# Substitutions in a nanobody against an NAD(P)-binding domain-containing protein

The target was an NAD(P)-binding domain-containing protein, or possibly one domain of it.

Target sequence: MTGATGVLGSALTPRLVEAGFEVRAASRGARQARGPVEWVVADIATGAGLDGALAGVDTVLHLAAAPYRGRYTRQVDLEGTRRLADAAARAGVEHLVYPSIVGIDHVPWGYFRTKVAAEEALAASAVPWSIVRITQFHDFVDRAFTAMARLGVLVADRGVPVQPVDPRDAADRLVEQAGRAASRAVEVFGGPQVLSFDEAARCWLEGGGRRRPVLPLRIPGELGRAFRAGHLTTGPGGRTTWREFLHENRG

Starting nanobody, numbered sequentially along the chain: EVQLVESGGGVVQPGGSLRLSCAASGFTIRNYAMSWVRQAPGKGPEWVSSILRYDGFTLYADSVKGRFTISRDNSKNTLYLQMNSLRPEDTALYYCARDADGDTLGVYDYSSQGTLVTVSS

In silico complex, binder last:
Amino acid sequence: MTGATGVLGSALTPRLVEAGFEVRAASRGARQARGPVEWVVADIATGAGLDGALAGVDTVLHLAAAPYRGRYTRQVDLEGTRRLADAAARAGVEHLVYPSIVGIDHVPWGYFRTKVAAEEALAASAVPWSIVRITQFHDFVDRAFTAMARLGVLVADRGVPVQPVDPRDAADRLVEQAGRAASRAVEVFGGPQVLSFDEAARCWLEGGGRRRPVLPLRIPGELGRAFRAGHLTTGPGGRTTWREFLHENRG
Amino acid sequence: EVQLVESGGGVVQPGGSLRLSCAASGFTIRNYAMSWVRQAPGKGPEWVSSILRYDGFTLYADSVKGRFTISRDNSKNTLYLQMNSLRPEDTALYYCARDADGDTLGVYDYSSQGTLVTVSS
């Protein structure tokens, strides 16, 4: 598994262990631990240590991502995914599971184009694969509102729907995928509720006991039209609501 | 601004106990994997323990398993390391670190200055 300490990886690691998987976590930093999780040193951006990390591995959960990091995003998300898929095929890996993002092929955003390219690279590889496109994690939505709140105002396009999803619900879905044969298909998984962006913002303020103006704004151009078209949403899948996440997360 | 401020170091006899604290600011501790790392005199950094996001899944180095306990208090935004049955080889500078987001693949992006733990007769 790549990305074991990230948002999704932290939820997925304990669930894989509970389901009876022997987990090997690949990271650039060394950790010497025994038990249900083995740590190995590997860097998917460079390929260092990758063949050793894949030795004897049946299934790969590829969670590592570096969004909004310029050339490093391409090194991790595209080139790293291609490199990992090729190395996994050589190692005889039977299943590579890749979590992706709902709507990336309909929204003209540079990071989403990189994710589309990564999906295409995986689908063209020799490794048996499954892709699960997921809506926006609660944590990423929370970070966006936190950043706006530091500036003193929340800005919300009332026409933009969001479908916040809990990483723990996504983790449960990925454990199920890892236990199956490779689908060679792109599937979707969304949060329990589709909210307008201003509804999500108001819920965020209520959950935190914070007061900030919510300024209505229309996102301009083709990007704004794509967001308002609802391409980042899908049918319900998860159970943990945005409000429930906020109550657990407030300290 | 992300800050990590540790406390609780000191001198203790073998078999004694200490509790280290790491107060976090600028981020919500529950939303990150957090680690304790130690550096003994003349040695490189050694990972000690981690607590993962959300459910608080814990990991320990073999050298400390059964003696040390990592925990966090989300209401105080504080990470802890309870160190029991201390040995002279546990003598080190201890610091807490935030594991980097998944985009940096298991490196630390912020760490504290460190607190000295000395275990001697």

All structures and outcomes below were predicted by computation, and none was tested experimentally.

## Trial 1: Asn31Arg, Asp99Leu and Asp103Met

Binder Asn31, in the first binding loop (CDR1), hydrogen-bonded to target Asn249. In CDR3, Asp99 and Asp103 formed salt bridges with target Arg31 and Arg69, respectively.

The calculation strongly disfavored these substitutions and could not place the variant reliably. Removing two carboxylates that faced arginines was a plausible cause, although the three changes could not be separated.

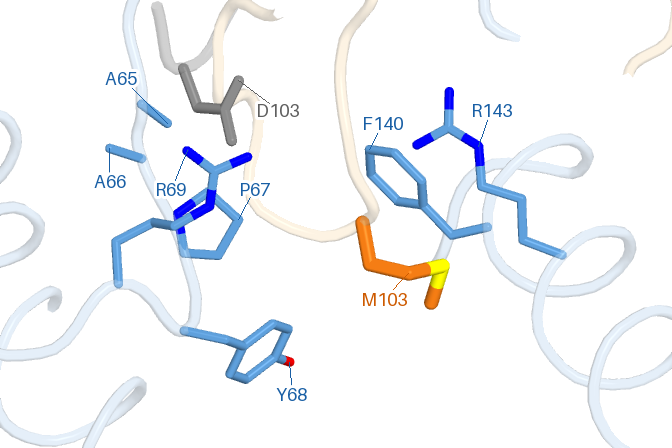
Asp103Met overlaid on the parent pose near target Ala65, Ala66 and Arg69, with the old side chain gray, the new one orange and target residues blue. Each close-up shows one of several predicted models, with close polar atoms joined by dashes; some don't hold up in repeat predictions, and the text doesn't count them.

## Trial 2: Asn31Ile, Asp103Asn and Leu105Pro

Binder Asn31, the partner of target Asn249, was replaced along with two CDR3 residues. Asp103 and Leu105 made main-chain hydrogen bonds to target Ala65 and Arg28, respectively, and the leucine also lay against target Ile44 and Ala64.

The predicted effect was strongly negative, with no dependable binding mode. Proline has no amide hydrogen to donate and asparagine has no charge, so either could have loosened the loop's hold.

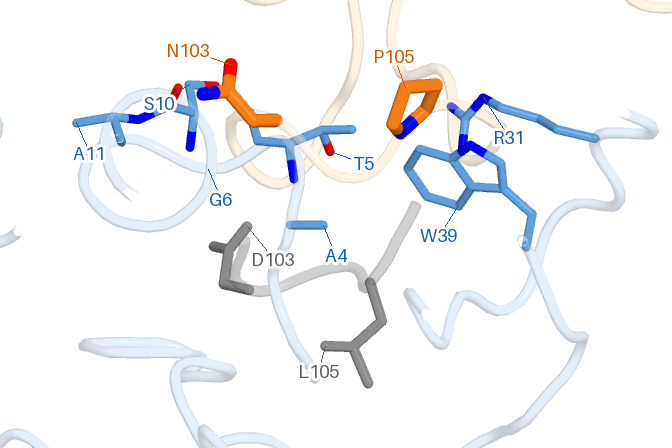
Leu105Pro and Asp103Asn overlaid on the parent pose, with target Thr5, Ser10, Arg31 and Trp39.

## Trial 3: Tyr108Phe

This substitution removed the hydroxyl from CDR3 Tyr108, which only grazed target Arg31.

The predicted effect was neutral, and the parent sequence was retained. Phenylalanine made the same marginal contact, while binder Tyr54 lost its packing against target Val7. The hydroxyl appeared to contribute little.

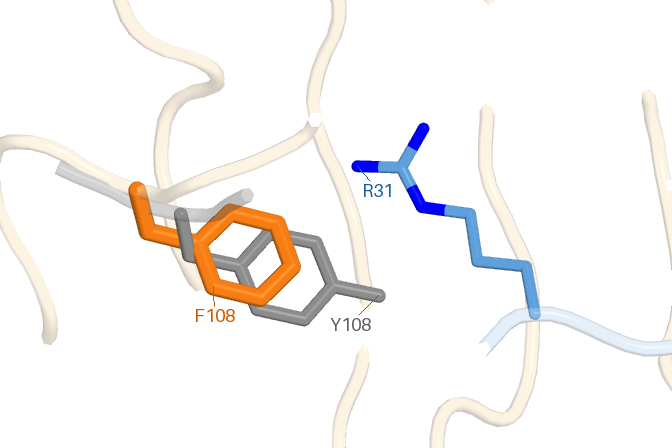
Tyr108Phe beside target Arg31.

## Trial 4: Arg53Lys, Asp99Tyr and Asp103Glu

Arg53, in CDR2, hydrogen-bonded to the backbone of target Thr5 and rested on Gly6, Val7 and Ser10. Binder Asp99 and Asp103 paired with target Arg31 and Arg69.

The combination was disfavored by the calculation. The nanobody shifted, leaving its Lys53 and Tyr99 without lasting partners and its Glu103 just brushing target Thr5. CDR1 also lost hydrogen bonds to target Arg150 and Asn249. Conserving charge at two positions was not enough, perhaps because side-chain reach or the Asp99 salt bridge mattered too.

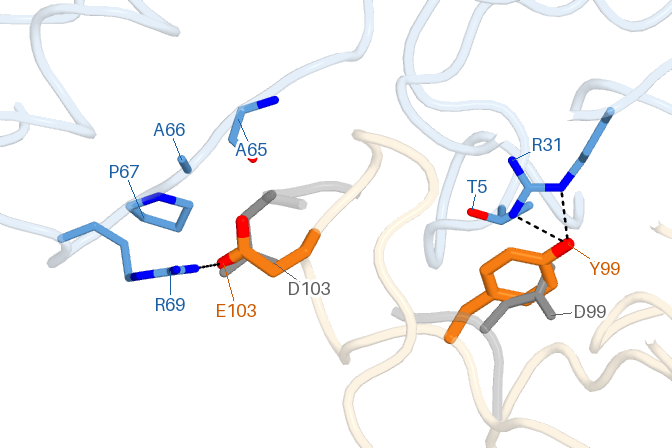
Asp103Glu and Asp99Tyr with target Thr5, Arg31, Ala65 and Arg69.

## Trial 5: Leu52Ser, Tyr54Ala and Leu105Ile

In CDR2, Leu52 lay against target Thr5, Ser10 and Thr13, while Tyr54 covered target Val7, Ser10, Ala11 and Pro167 and hydrogen-bonded to Asp139. Leu105 in CDR3 touched target Arg28, Ile44 and Ala64.

A large negative effect was predicted, and the variant's position was uncertain. Shortening both CDR2 side chains probably removed much buried surface, though the branching of isoleucine may also have contributed.

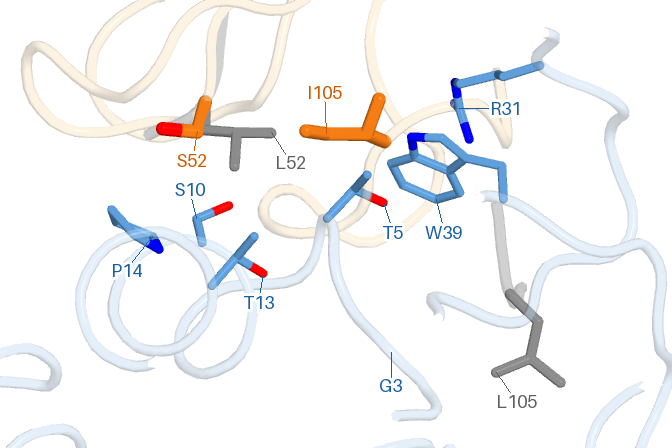
Leu105Ile and Leu52Ser overlaid on the parent pose, with target Thr5, Ser10, Thr13 and Arg31.

## Trial 6: Arg53Gly

This trial deleted the side chain of binder Arg53, which contacted target Thr5, Gly6, Val7 and Ser10 but also brought a positive charge close to target Arg143.

The substitution was strongly favored by the calculation, and the variant became the parent sequence. The Gly53 backbone hydrogen-bonded to target Ser10. In CDR1, Thr28, Arg30 and Asn31 gained packing against target Asn249, Glu248 and Phe245, respectively, although binder Tyr54 and Leu59 gave up some of theirs. Relief of charge repulsion or crowding probably let the loops settle more comfortably. A side chain with many contacts could evidently still be a net cost.

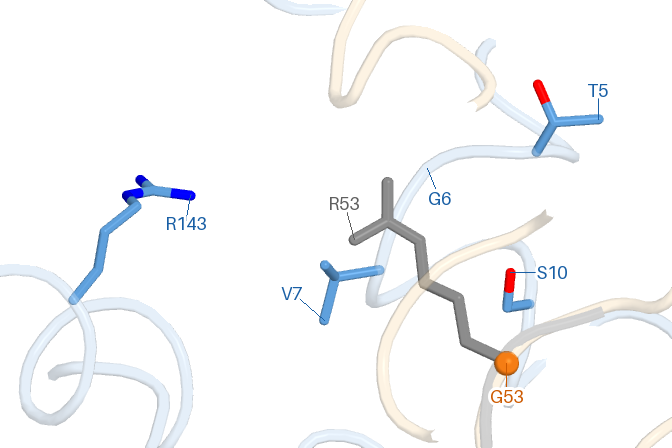
Arg53Gly with target Thr5, Gly6, Val7, Ser10 and Arg143.

## Trial 7: Ser35Thr

Binder Ser35, at the end of CDR1, made only glancing contact with target Arg31.

The calculation was essentially indifferent, so the substitution was not carried forward. Threonine touched that arginine just as lightly, suggesting that its extra methyl group found little to do. Elsewhere, binder Asp62 lost its packing against target Ala33.

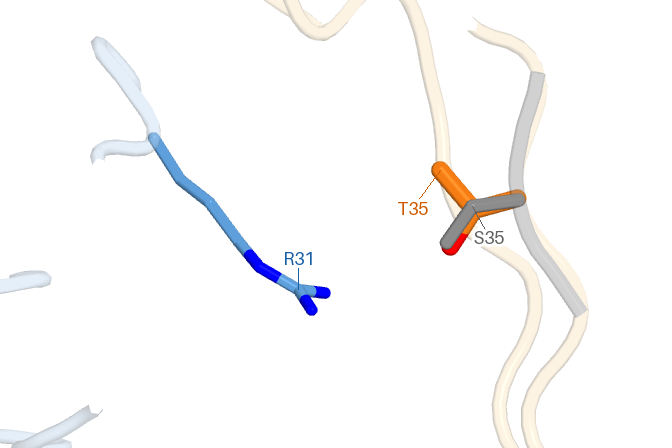
Ser35Thr beside target Arg31.

## Trial 8: Val107Leu

Val107, in CDR3, rested against target Gly29.

Lengthening it to leucine had no appreciable predicted effect, and the parent sequence stood. Leucine reached target Arg28 as well as Gly29, while binder Asp62 again lost its packing against target Ala33. The gain and loss may have offset each other, or both may have been minor.

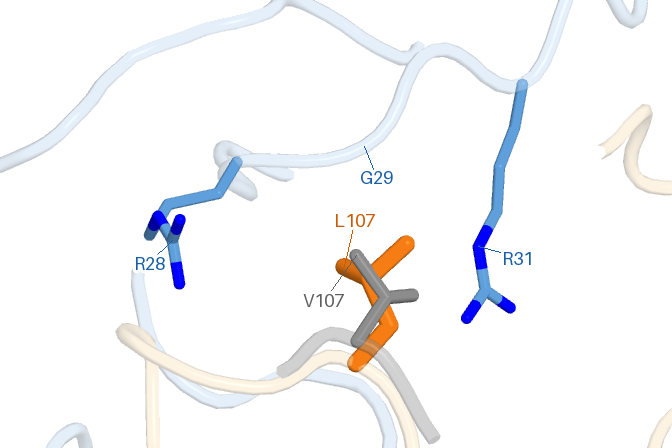
Val107Leu with target Arg28, Gly29 and Arg31.

## Trial 9: Asn31Leu, Asp55Val and Thr104Asp

Binder Asn31 now hydrogen-bonded to target Asp139 and Asn249, and CDR2 Asp55 formed a salt bridge with target Arg15. Thr104 in CDR3 made backbone hydrogen bonds with target Arg28 and Tyr72 and lay against Arg69.

The set was heavily disfavored by the calculation, and no credible complex emerged. Leucine and valine could not reproduce the polar side-chain bonds, a possible explanation that left the role of Thr104Asp unresolved.

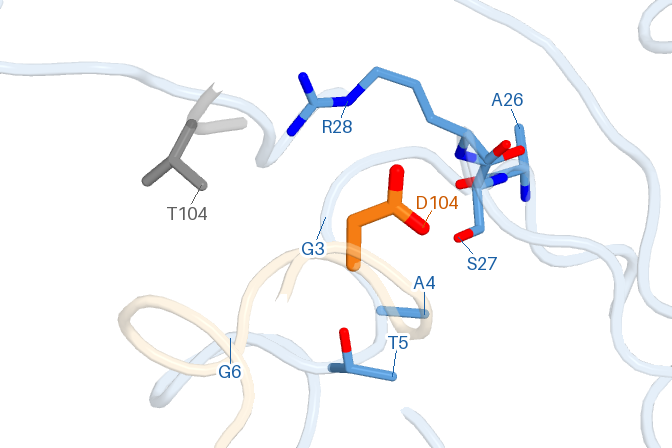
Thr104Asp overlaid on the parent pose, with target Thr5, Ser27 and Arg28.

## Trial 10: Leu52Thr, Asp99His and Asp103Arg

Binder Leu52 touched target Ser10 and Thr13. In CDR3, Asp99 paired with target Arg31, and Asp103 now paired with target Arg28.

The predicted effect was large and negative. The nanobody adopted a different pose, in which Thr52 met target Pro14, His99 had no consistent partner, and Arg103 formed a salt bridge with target Asp139. Stripped of two acids, CDR3 probably no longer suited the arginine-rich patch, and the new ion pair did not compensate.

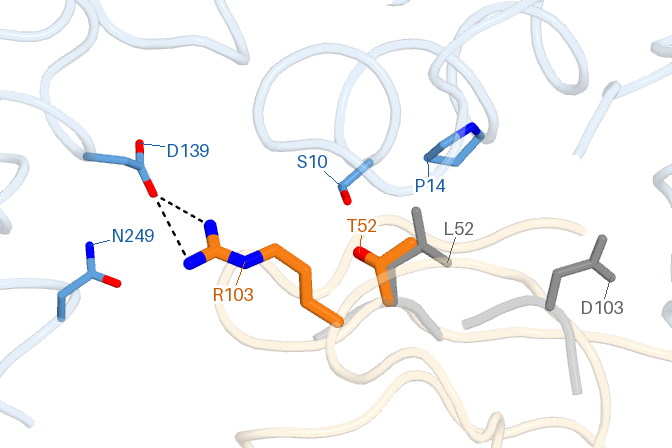
Asp103Arg and Leu52Thr with target Ser10, Pro14, Asp139 and Asn249, the parent binder overlaid on the new pose.

## Trial 11: Phe57Thr

The ring of Phe57, in CDR2, lay across target Thr13, Pro14 and Val37.

This single substitution was strongly disfavored by the calculation. Threonine made no persistent contact, and the losses spread to the salt bridge from binder Arg30 to target Glu248 and the main-chain bond from binder Asp62 to target Gln32. A small polar side chain apparently could not cover this largely nonpolar patch, where the ring may have steadied the wider interface.

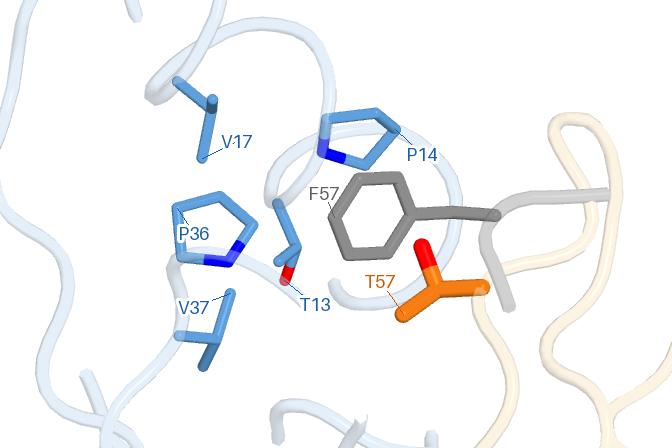
Phe57Thr with target Thr13, Pro14, Val17 and Val37.

## Trial 12: Ala33Lys, Leu52Asn and Asp55Tyr

Ala33 in CDR1 sat against target Thr5. Binder Leu52 contacted target Ser10 and Thr13, and binder Asp55 touched target Pro14 while pairing with Arg15.

The calculation gave a strongly negative result and left the binding mode undetermined. Crowding by lysine, poorer packing by asparagine and loss of the salt bridge were all possible causes.

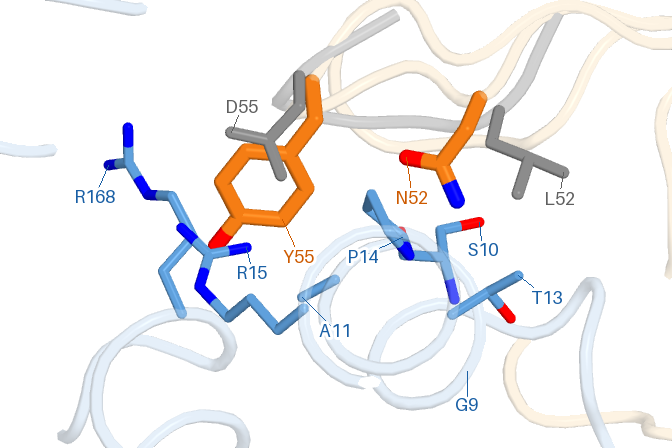
Asp55Tyr and Leu52Asn overlaid on the parent pose, with target Ser10, Thr13, Pro14 and Arg15.

## Trial 13: Leu52Ser, Gly53Thr and Leu105Trp

Binder Leu52 and Gly53 both engaged target Ser10, through packing and a backbone hydrogen bond, respectively. Binder Leu105 lay against target Tyr72 and made a backbone hydrogen bond to target Arg28.

Together the substitutions had a sharply negative predicted effect, with no trustworthy placement. Threonine may have restored crowding at position 53, though the smaller serine or bulkier tryptophan could equally have been responsible.

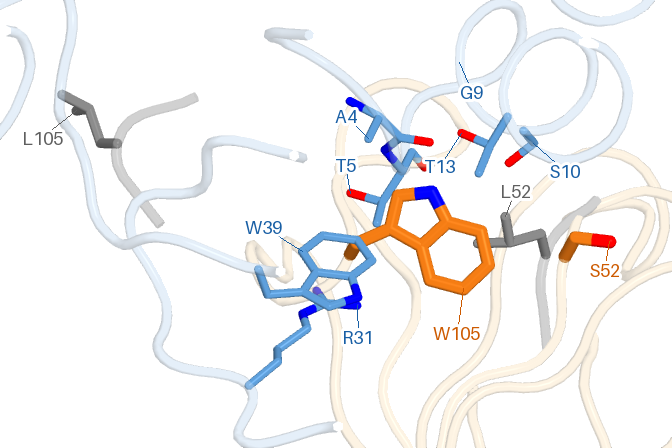
Leu105Trp and Leu52Ser overlaid on the parent pose, with target Thr5, Ser10, Thr13 and Trp39.

## Trial 14: Arg30Tyr, Leu52Gln and Asp103Ile

Arg30 in CDR1, although near target Arg168, formed a salt bridge with target Glu248 and a hydrogen bond with Asn249. Binder Leu52 touched target Ser10 and Thr13, and binder Asp103 paired with target Arg28.

The calculation heavily disfavored the variant and found no convincing orientation for it. Losing ion pairs in two separate loops was a likely contributor, alongside the added polarity at position 52.

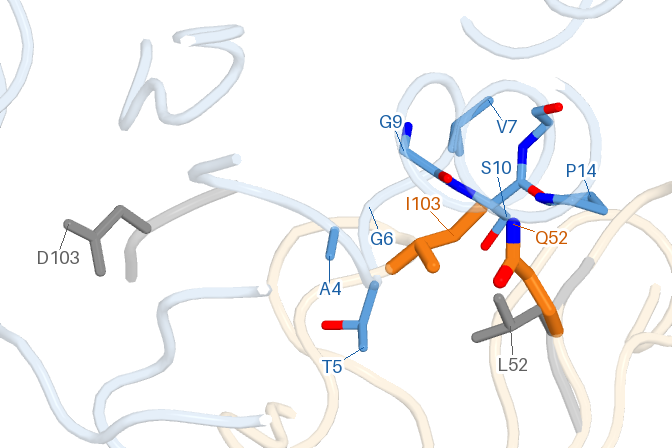
Asp103Ile and Leu52Gln overlaid on the parent pose, with target Thr5, Val7, Ser10 and Pro14.

## Trial 15: Asn31Gly, Thr58Lys and Gly106Pro

Binder Asn31 hydrogen-bonded to target Asp139 and Asn249 and rested on Phe245. Thr58, at the end of CDR2, had no regular partner, while the backbone of CDR3 Gly106 bonded to target Arg28.

The predicted effect was positive, and all three substitutions entered the parent sequence. Gly31 only skimmed target Asp139 and Arg143, Pro106 grazed target Arg28, and Lys58 remained unengaged. Binder Tyr32 and Phe57 gained packing against target Arg143 and Val17, respectively. Binder Arg30 exchanged its hydrogen bond to target Asn249 for one to the Glu248 backbone, and binder Gly53 lost its bond to target Ser10.

The new residues' own contacts did not explain the gain. Glycine and proline may have reshaped their loops, but no single substitution could be credited.

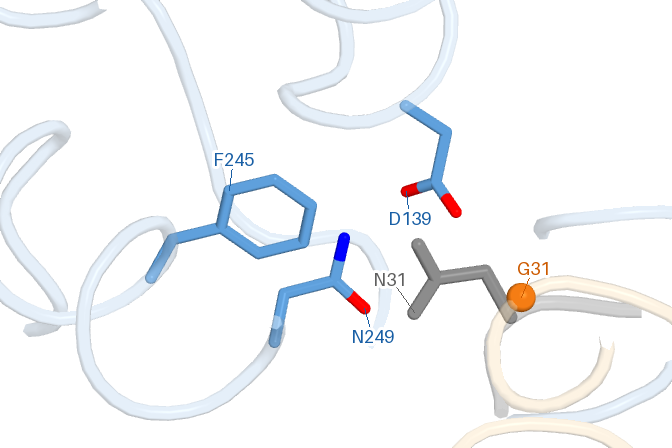
Asn31Gly with target Asp139, Phe245 and Asn249.

## The resulting design and the target's preferences

The best design carried Asn31Gly, Arg53Gly, Thr58Lys and Gly106Pro. The calculation strongly favored it over the starting nanobody and predicted its interface with confidence.

Final sequence: EVQLVESGGGVVQPGGSLRLSCAASGFTIRGYAMSWVRQAPGKGPEWVSSILGYDGFKLYADSVKGRFTISRDNSKNTLYLQMNSLRPEDTALYYCARDADGDTLPVYDYSSQGTLVTVSS

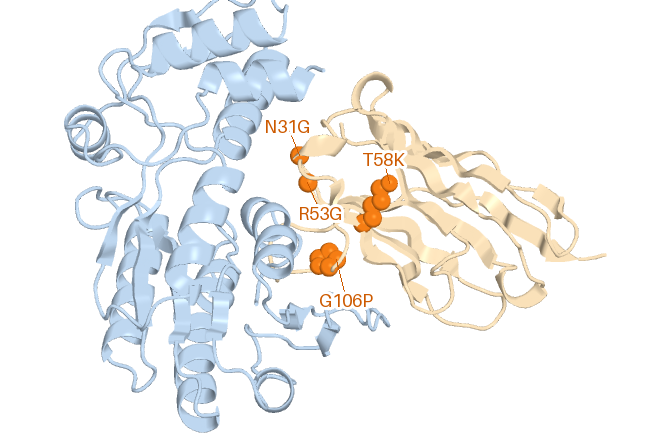
The final complex, with the target pale blue, the binder pale orange and side chains that differ from the start as orange spheres.

The predictions favored acidic binder residues opposite the target's arginines: Asp55 with Arg15, Asp62 with Arg34, Asp99 with Arg31 and Asp101 with Arg143. Binder Arg30 supplied the reverse pairing with target Glu248.

They also favored substantial nonpolar side chains along the target's Ser10 to Val17 stretch, most clearly binder Phe57 and probably Leu52. Binder Tyr54 combined ring packing with a hydrogen bond to target Asp139, framework Trp47 and Leu59 covered target Arg31, Ala33, Val37 and Trp39, and CDR3 Thr104 and Leu105 held target Arg28 and Tyr72. Glycine was preferred to arginine at binder position 53 and accommodated at 31, while conservative changes at 35, 107 and 108 made little difference.

The clearest choices to avoid, by these predictions, were arginine at binder position 53 and a small polar residue at 57. Every variant replacing Leu52, Asp55, Asp99, Asp103 or Leu105 was also disfavored, but those residues were changed only in combinations, so their individual importance remained an inference.